User: The target is SH3 domain-binding glutamic acid-rich-like protein 2-A: MVIKVFLASSSSFVTIKKRQQEVLQFLEANRIEYEEVDITMLEEMRQWMYKNIPKDRLPGQGNPLPPQIFNDNAYCGDYESFFESKESNTVFLFLQLKARPAQKEL

The starting nanobody, numbered sequentially like the target, is: EVQLVESGGGLVQPGGSLRLSCAASGFTFSRYSMSWVRQAPGKGLEWIGRISIIGITFYNPSLKSLVTISRDNSKNTLYLQMNSLRAEDTATYYCARVYGGSFGMDYWGQGTTVTVSS

The predicted pose of the binder on its target:
Amino acid sequence: MVIKVFLASSSSFVTIKKRQQEVLQFLEANRIEYEEVDITMLEEMRQWMYKNIPKDRLPGQGNPLPPQIFNDNAYCGDYESFFESKESNTVFLFLQLKARPAQKEL
Amino acid sequence: EVQLVESGGGLVQPGGSLRLSCAASGFTFSRYSMSWVRQAPGKGLEWIGRISIIGITFYNPSLKSLVTISRDNSKNTLYLQMNSLRAEDTATYYCARVYGGSFGMDYWGQGTTVTVSS
């Protein structure tokens, strides 16, 4: 079970860059293991992402924008959903992860 | 075939600076996060840091003030800038490709040796 962050490695939009950075920084700060999936150069991965977002979670117009967050193949949400989960302190539920165990490093 | 080739090592005086390069080939460099790791003589591996595919860096807290990682995707090259070098920074420096999660590394270079000595 690995969190996957679909992102654009070459985006000219400052908002997208900032949102992607916030997601990665949060995952790193909480020591959540993740993989980065670049959709800028990988049409196949972009198509997979579009097909695997539930229809009721797709935007009303246009294509879903990065970042998009999955737990393996299960859709977690977009940046807005991620942000709301942080505001309500429900991020581990959003990521479909169990509560963080007691500190076990070392 | 995936290849990572480090360069830029050598002899440097204490307090000096050095920039290491890692030339990547055999894979799409821009699709992978990359790491730097070092090994002092007779010691274990020490993780230096990682740079994401979007350019965000994460560092070993004990080295954070001494190192800067950057990448140039147009040149398929990873960089390590080191400043204020000390004798304990004498080591072989390796670049590695991140795979299988943020902590995994599947391909490593052969390393470049940095010696900090007067």
């Amino acid at each position: 079970m690995v969190i996957k962050v679909f992102l654009a490695s070459s985006s000219s939009f400052v908002t997208i860059k900032k949102r992607q950075q916030e997601v990665l920084q949060f995952l790193e700060a909480n020591r959540i293991e993740y993989e980065e999936v670049d959709i800028t150069m990988l049409e196949e991965m972009r198509q997979w992402m579009y097909k695997n977002i539930p229809k009721d979670r797709l935007p009303g117009q246009g294509n879903p924008l990065p970042p998009q967050i999955f737990n393996d193949n299960a859709y977690c949400g977009d940046y807005e959903s991620f942000f709301e989960s942080k505001e309500s302190n429900t991020v581990f539920l959003f990521l479909q992860l169990k509560a963080r165990p007691a500190q076990k490093e070392l | 075939e995936v290849q990572l080739v480090e360069s830029g090592g050598g002899l440097v005086q204490p307090g000096g600076s050095l920039r290491l390069s890692c030339a990547a080939s055999g894979f799409t460099f821009s699709r992978y996060s990359m790491s730097w790791v070092r090994q002092a003589p007779g010691k274990g591996l020490e993780w230096i840091g990682r740079i994401s595919i979007i350019g965000i860096t994460f560092y070993n807290p004990s080295l954070k003030s001494l190192v800067t990682i950057s990448r140039d995707n147009s040149k398929n090259t990873l960089y390590l800038q080191m400043n204020s070098l000390r004798a304990e920074d004498t080591a072989t420096y390796y670049c590695a490709r991140v795979y299988g999660g943020s902590f995994g590394m599947d391909y490593w270079g052969q390393g470049t040796t940095v010696t900090v000595s007067s």

Expert: However plausible, the structures and binding effects described here are predictions, not measurements.

User: What does G100Y/F103R do in the nanobody's CDR3?

Expert: It is predicted to impair binding. Originally, Gly100 grazes target Glu33 and Glu35, while Phe103 rests against Glu33. The variant has no reliable pose, and neither swap can be blamed alone.

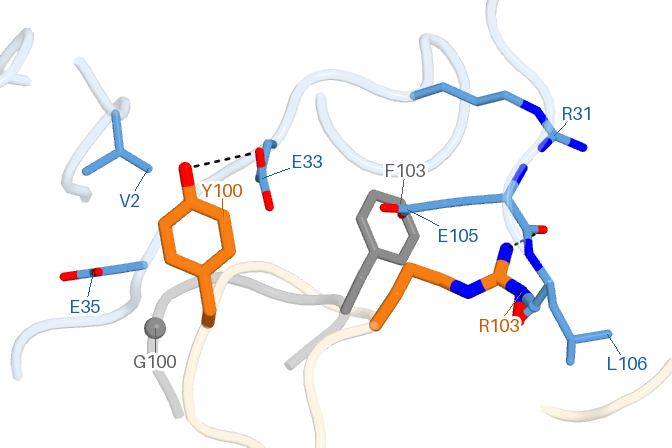
G100Y/F103R near target Glu33 and Glu35, with old side chains gray, new ones orange and target residues blue. The close-ups each come from a single predicted structure, whose polar contacts are dashed; the text goes by what most predictions agree on, which may be fewer bonds.

User: And S102G, in the same loop?

Expert: The calculation strongly disfavors it. Ser102 lies against target Tyr34, their backbones hydrogen-bonded. Glycine could make that bond too, yet no dependable pose emerges, perhaps because it loosens the loop.

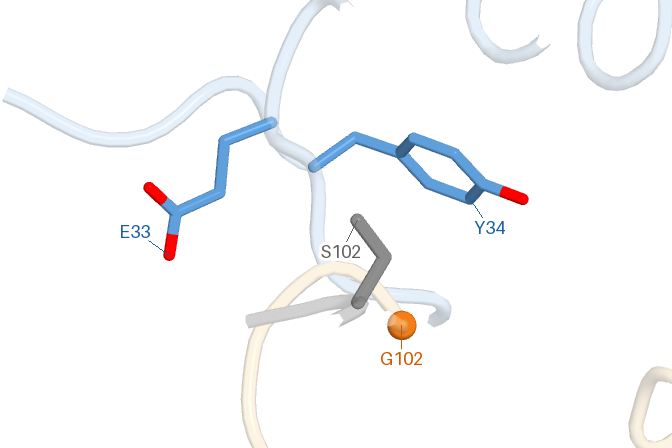
S102G beside target Glu33 and Tyr34.

User: How does I54K fare in CDR2?

Expert: It is far inferior by the score. Ile54 nestles against target Leu7, Ser9 and Leu24, whereas the lysine variant cannot be placed with confidence. Burying a charge among leucines is probably costly.

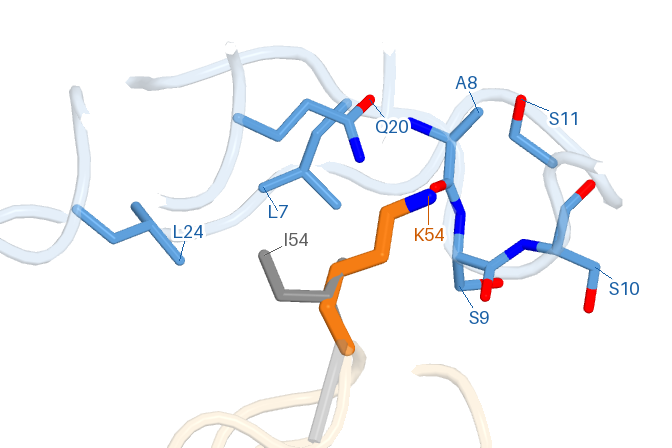
I54K overlaid on the earlier pose, near target Leu7, Ser9 and Leu24.

User: What about I53T next door?

Expert: This swap is predicted to impair binding severely. Ile53 contacts target Leu7, Glu36 and Asp38, with a backbone hydrogen bond to Glu36. Threonine, similarly branched but smaller and polar, leaves the pose uncertain, suggesting that nonpolar bulk matters.

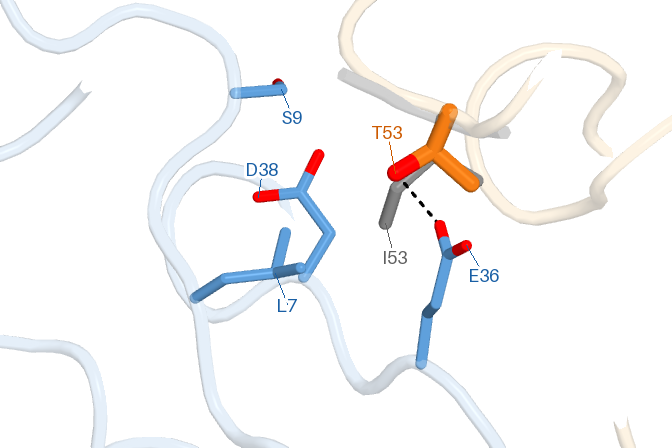
I53T among target Leu7, Glu36 and Asp38.

User: What happens with S33A in CDR1?

Expert: Predicted binding improves, and this becomes the parent sequence for subsequent swaps. Ser33 hydrogen-bonds to target Glu36, which alanine only brushes. That bond may not repay the cost of stripping water from its partners.

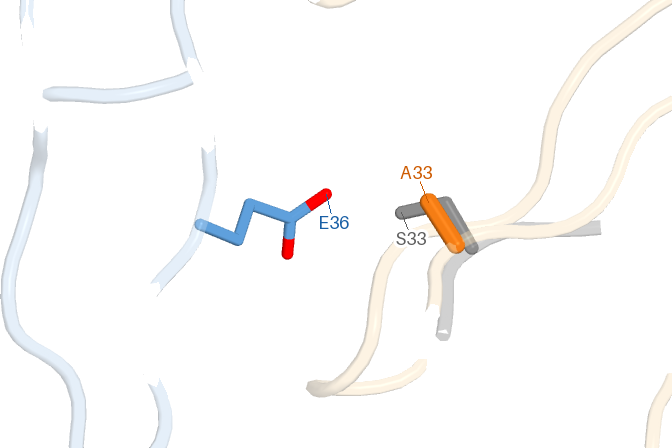
S33A beside target Glu36.

User: And S52H/G101R, across CDR2 and CDR3?

Expert: The pair is heavily disfavored by the calculation. Ser52 lightly touches target Leu24 and Glu36, and Gly101 skims Val2 and Glu33 through Glu35. The variant finds no convincing pose; either larger residue might crowd the interface.

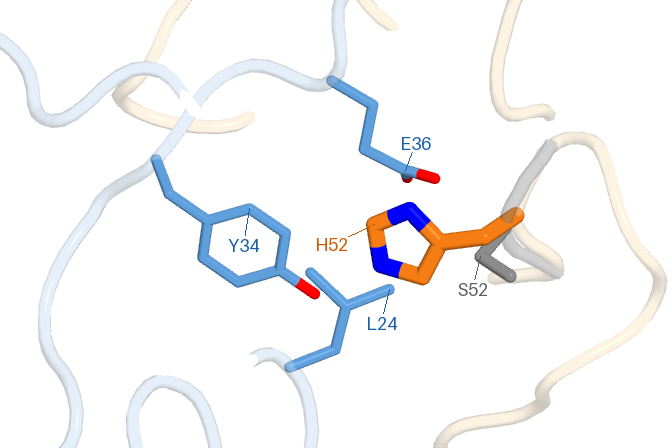
S52H overlaid on the earlier pose, near target Leu24, Tyr34 and Glu36.

User: What does the G100V trial show?

Expert: It is inferior by the score. Valine presses on target Glu35, which glycine hardly reaches, and contacts form elsewhere with target Glu28, Glu33 and Glu36. However, binder Ile54 loses target Leu24, and binder Ser102 loses its hydrogen bonds to Tyr34's backbone. Those losses apparently outweigh the gains.

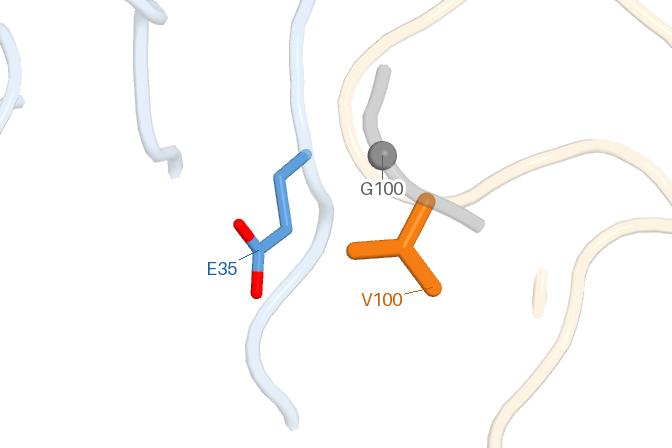
G100V beside target Glu35.

User: How about S30G/I56V?

Expert: The calculation favors it, so both swaps join the parent sequence. Position 30 in CDR1 has no lasting target contact either way, and Val56 in CDR2 meets target Gln21 as isoleucine does. The contacts do not explain the gain.

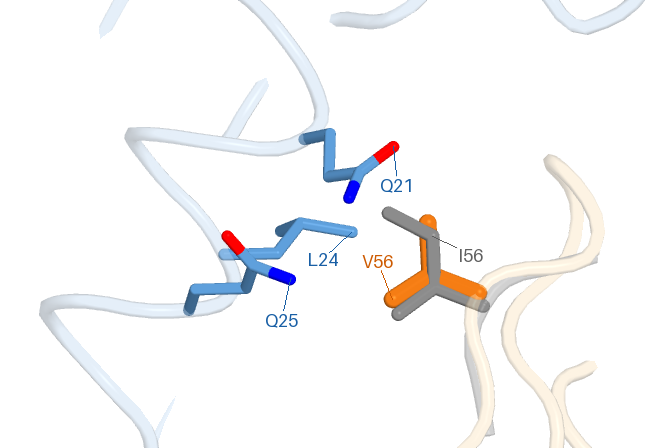
I56V near target Gln21, Leu24 and Gln25.

User: What comes of I53H/G101I?

Expert: It is predicted to impair binding sharply. Ile53's fit against target Leu7, Glu36 and Asp38 gives way to an uncertain pose. Histidine may suit that patch poorly, or isoleucine may lack room at binder position 101.

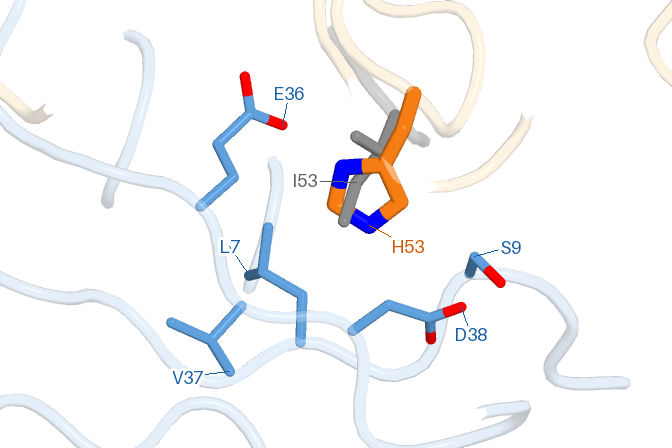
I53H overlaid on the earlier pose, near target Leu7, Glu36 and Asp38.

User: And S102M?

Expert: By the score, it is inferior to the parent sequence. Methionine keeps the backbone pairing with target Tyr34 and reaches target Glu28 and Arg31. But serine's additional hydrogen bond to Tyr34's backbone disappears, and binder Phe103 leaves target Glu33. A polar side chain seems more useful here than extra bulk.

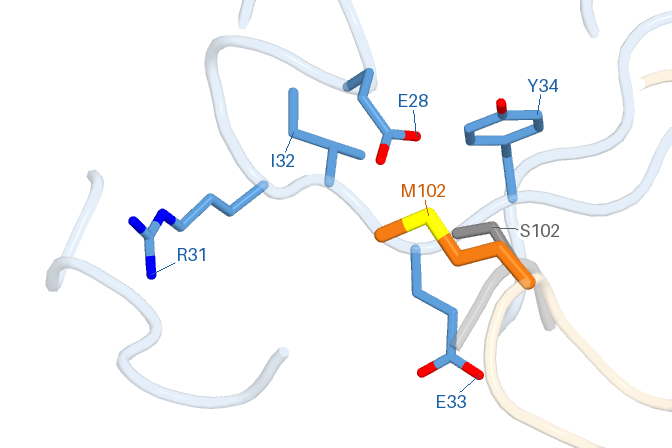
S102M among target Glu28, Arg31 and Tyr34.

User: What does R31L/S102N do?

Expert: It is predicted to improve binding and becomes the parent sequence. In CDR1, binder Arg31 leans on target Leu42, while leucine also covers Asp38 and Met41, suiting a partly greasy patch. Asn102 retains serine's bonds to target Tyr34 and adds a hydrogen bond to Glu28. Either swap, or both, could be responsible.

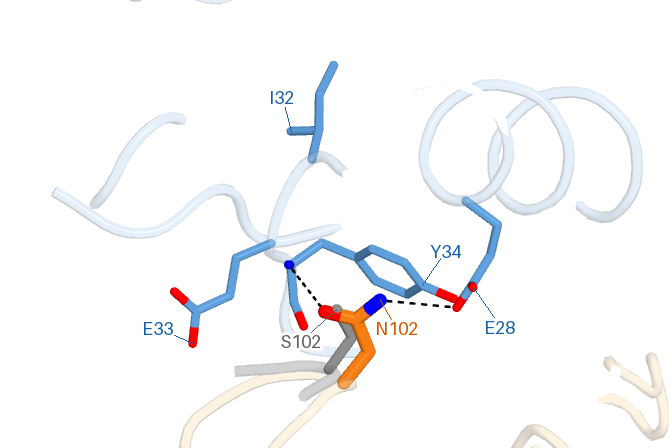
S102N near target Glu28 and Tyr34.

User: How does G100H compare?

Expert: The calculation disfavors it by a wide margin. Histidine, like glycine, makes only glancing contact with target Glu33 and Glu35, so the contacts leave the drop unexplained.

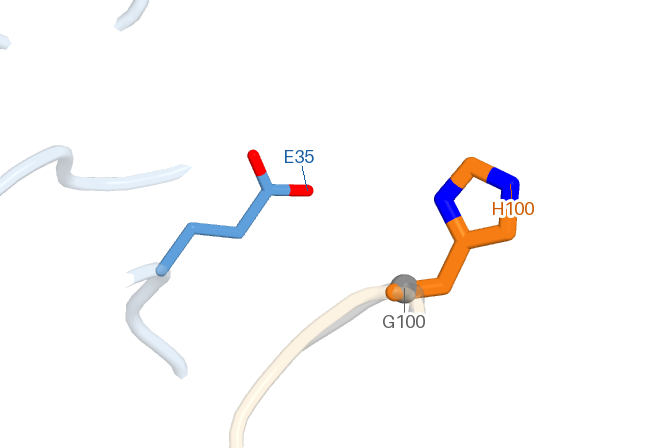
G100H beside target Glu35.

User: What about S52Y/N102S?

Expert: This trial is far inferior by the score, with no trustworthy pose. It removes the asparagine that bonds to target Glu28, but earlier parent sequences dock with Ser102. Suspicion therefore falls mainly on tyrosine, which may not fit Ser52's space near target Leu24 and Glu36.

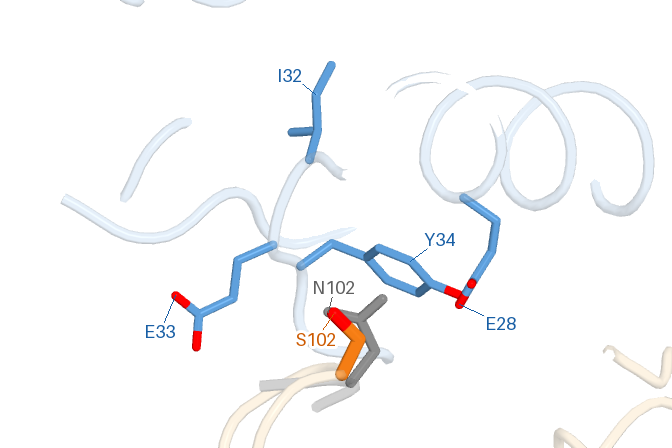
N102S overlaid on the earlier pose, near target Glu28 and Tyr34.

User: And L31V/R50H?

Expert: Predicted binding is essentially unchanged, and the parent sequence stays. Val31 keeps leucine's contacts with target Asp38, Met41 and Leu42. In CDR2, His50 replaces arginine's salt bridge to target Glu28 with a hydrogen bond, so the bridge appears dispensable here. Target Ser9 passes from binder Ile54 to Ile53, and binder Phe103 loses target Glu33.

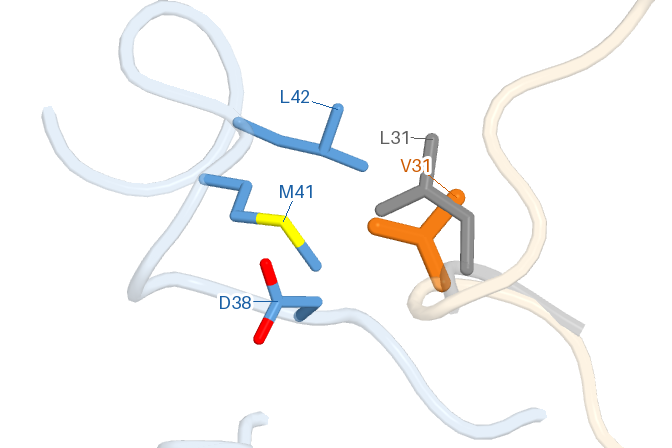
L31V near target Asp38, Met41 and Leu42.

User: How does I54W/F58N fare in CDR2?

Expert: It is predicted to impair binding greatly. In the parent sequence, Ile54 sits among target Leu7, Ser9, Gln20 and Leu24, while Phe58 covers the target helix at Leu24, Gln25 and Glu28. The variant's placement is unresolved. Tryptophan may overfill the first site, and asparagine may cover too little of the second.

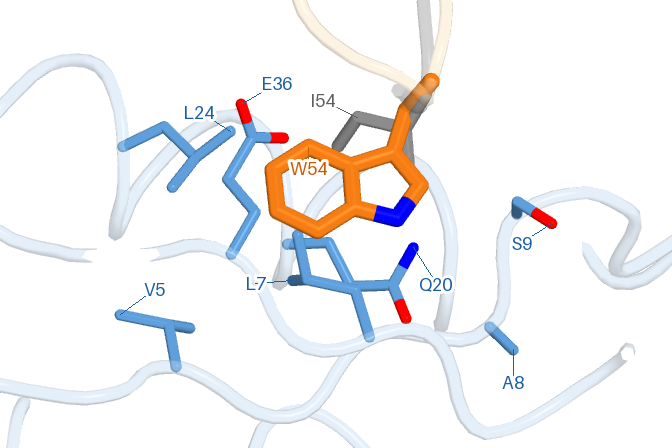
I54W overlaid on the earlier pose, near target Leu7, Ser9, Gln20 and Leu24.

User: What happens with L31H/R50Y?

Expert: It is strongly disfavored by the calculation. His31 keeps target Met41 and Leu42 but loses Asp38. Tyr50 lies against target Glu28, trading the salt bridge for hydrogen bonds to Glu28 and Tyr34. Poorer packing at 31 or a bulky neutral ring at 50 could be the cause.

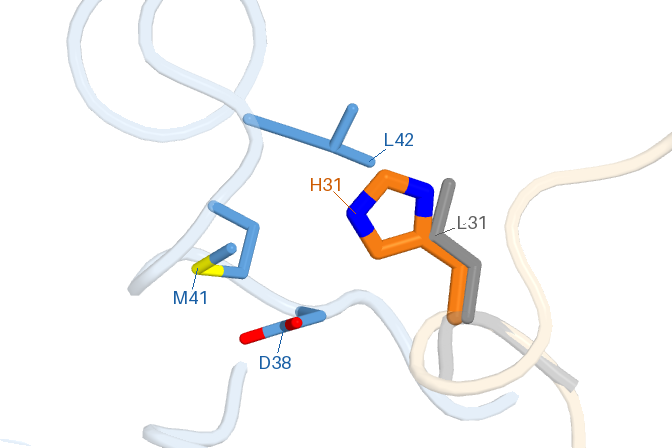
L31H near target Asp38, Met41 and Leu42.

User: Which design ranks highest overall?

Expert: The S30G/R31L/S33A/I56V/S102N variant, far superior to the start by the score and with a confidently modelled interface: EVQLVESGGGLVQPGGSLRLSCAASGFTFGLYAMSWVRQAPGKGLEWIGRISIIGVTFYNPSLKSLVTISRDNSKNTLYLQMNSLRAEDTATYYCARVYGGNFGMDYWGQGTTVTVSS

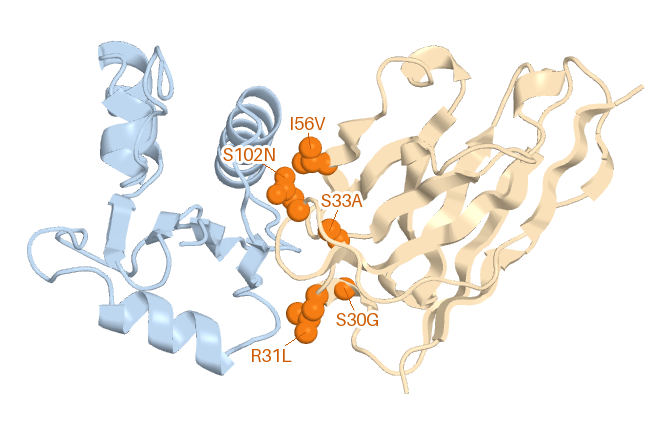
The final complex, with target pale blue, binder pale orange and side chains differing from the start as orange spheres.

User: What does this target want from a binder?

Expert: The predictions favor a nonpolar CDR2 face: Ile53 and Ile54 around target Leu7, with Val56 and Phe58 along the helix from Gln21 to Glu28. In CDR3, they favor a small polar residue at 102 that hydrogen-bonds to target Tyr34's backbone, with Phe103 resting on target Arg31 and Glu33.

Target Glu28 pairs with binder Arg50 and Asn102, though His50 appears tolerated alongside Val31. In CDR1, the leading designs have alanine at 33 and an aliphatic residue at 31 against target Met41 and Leu42.

The calculations argue against threonine at binder position 53, lysine at 54, glycine or methionine at 102, and enlarging Gly100. Bulky residues at 52 and 101 also look risky, although that evidence comes only from paired swaps.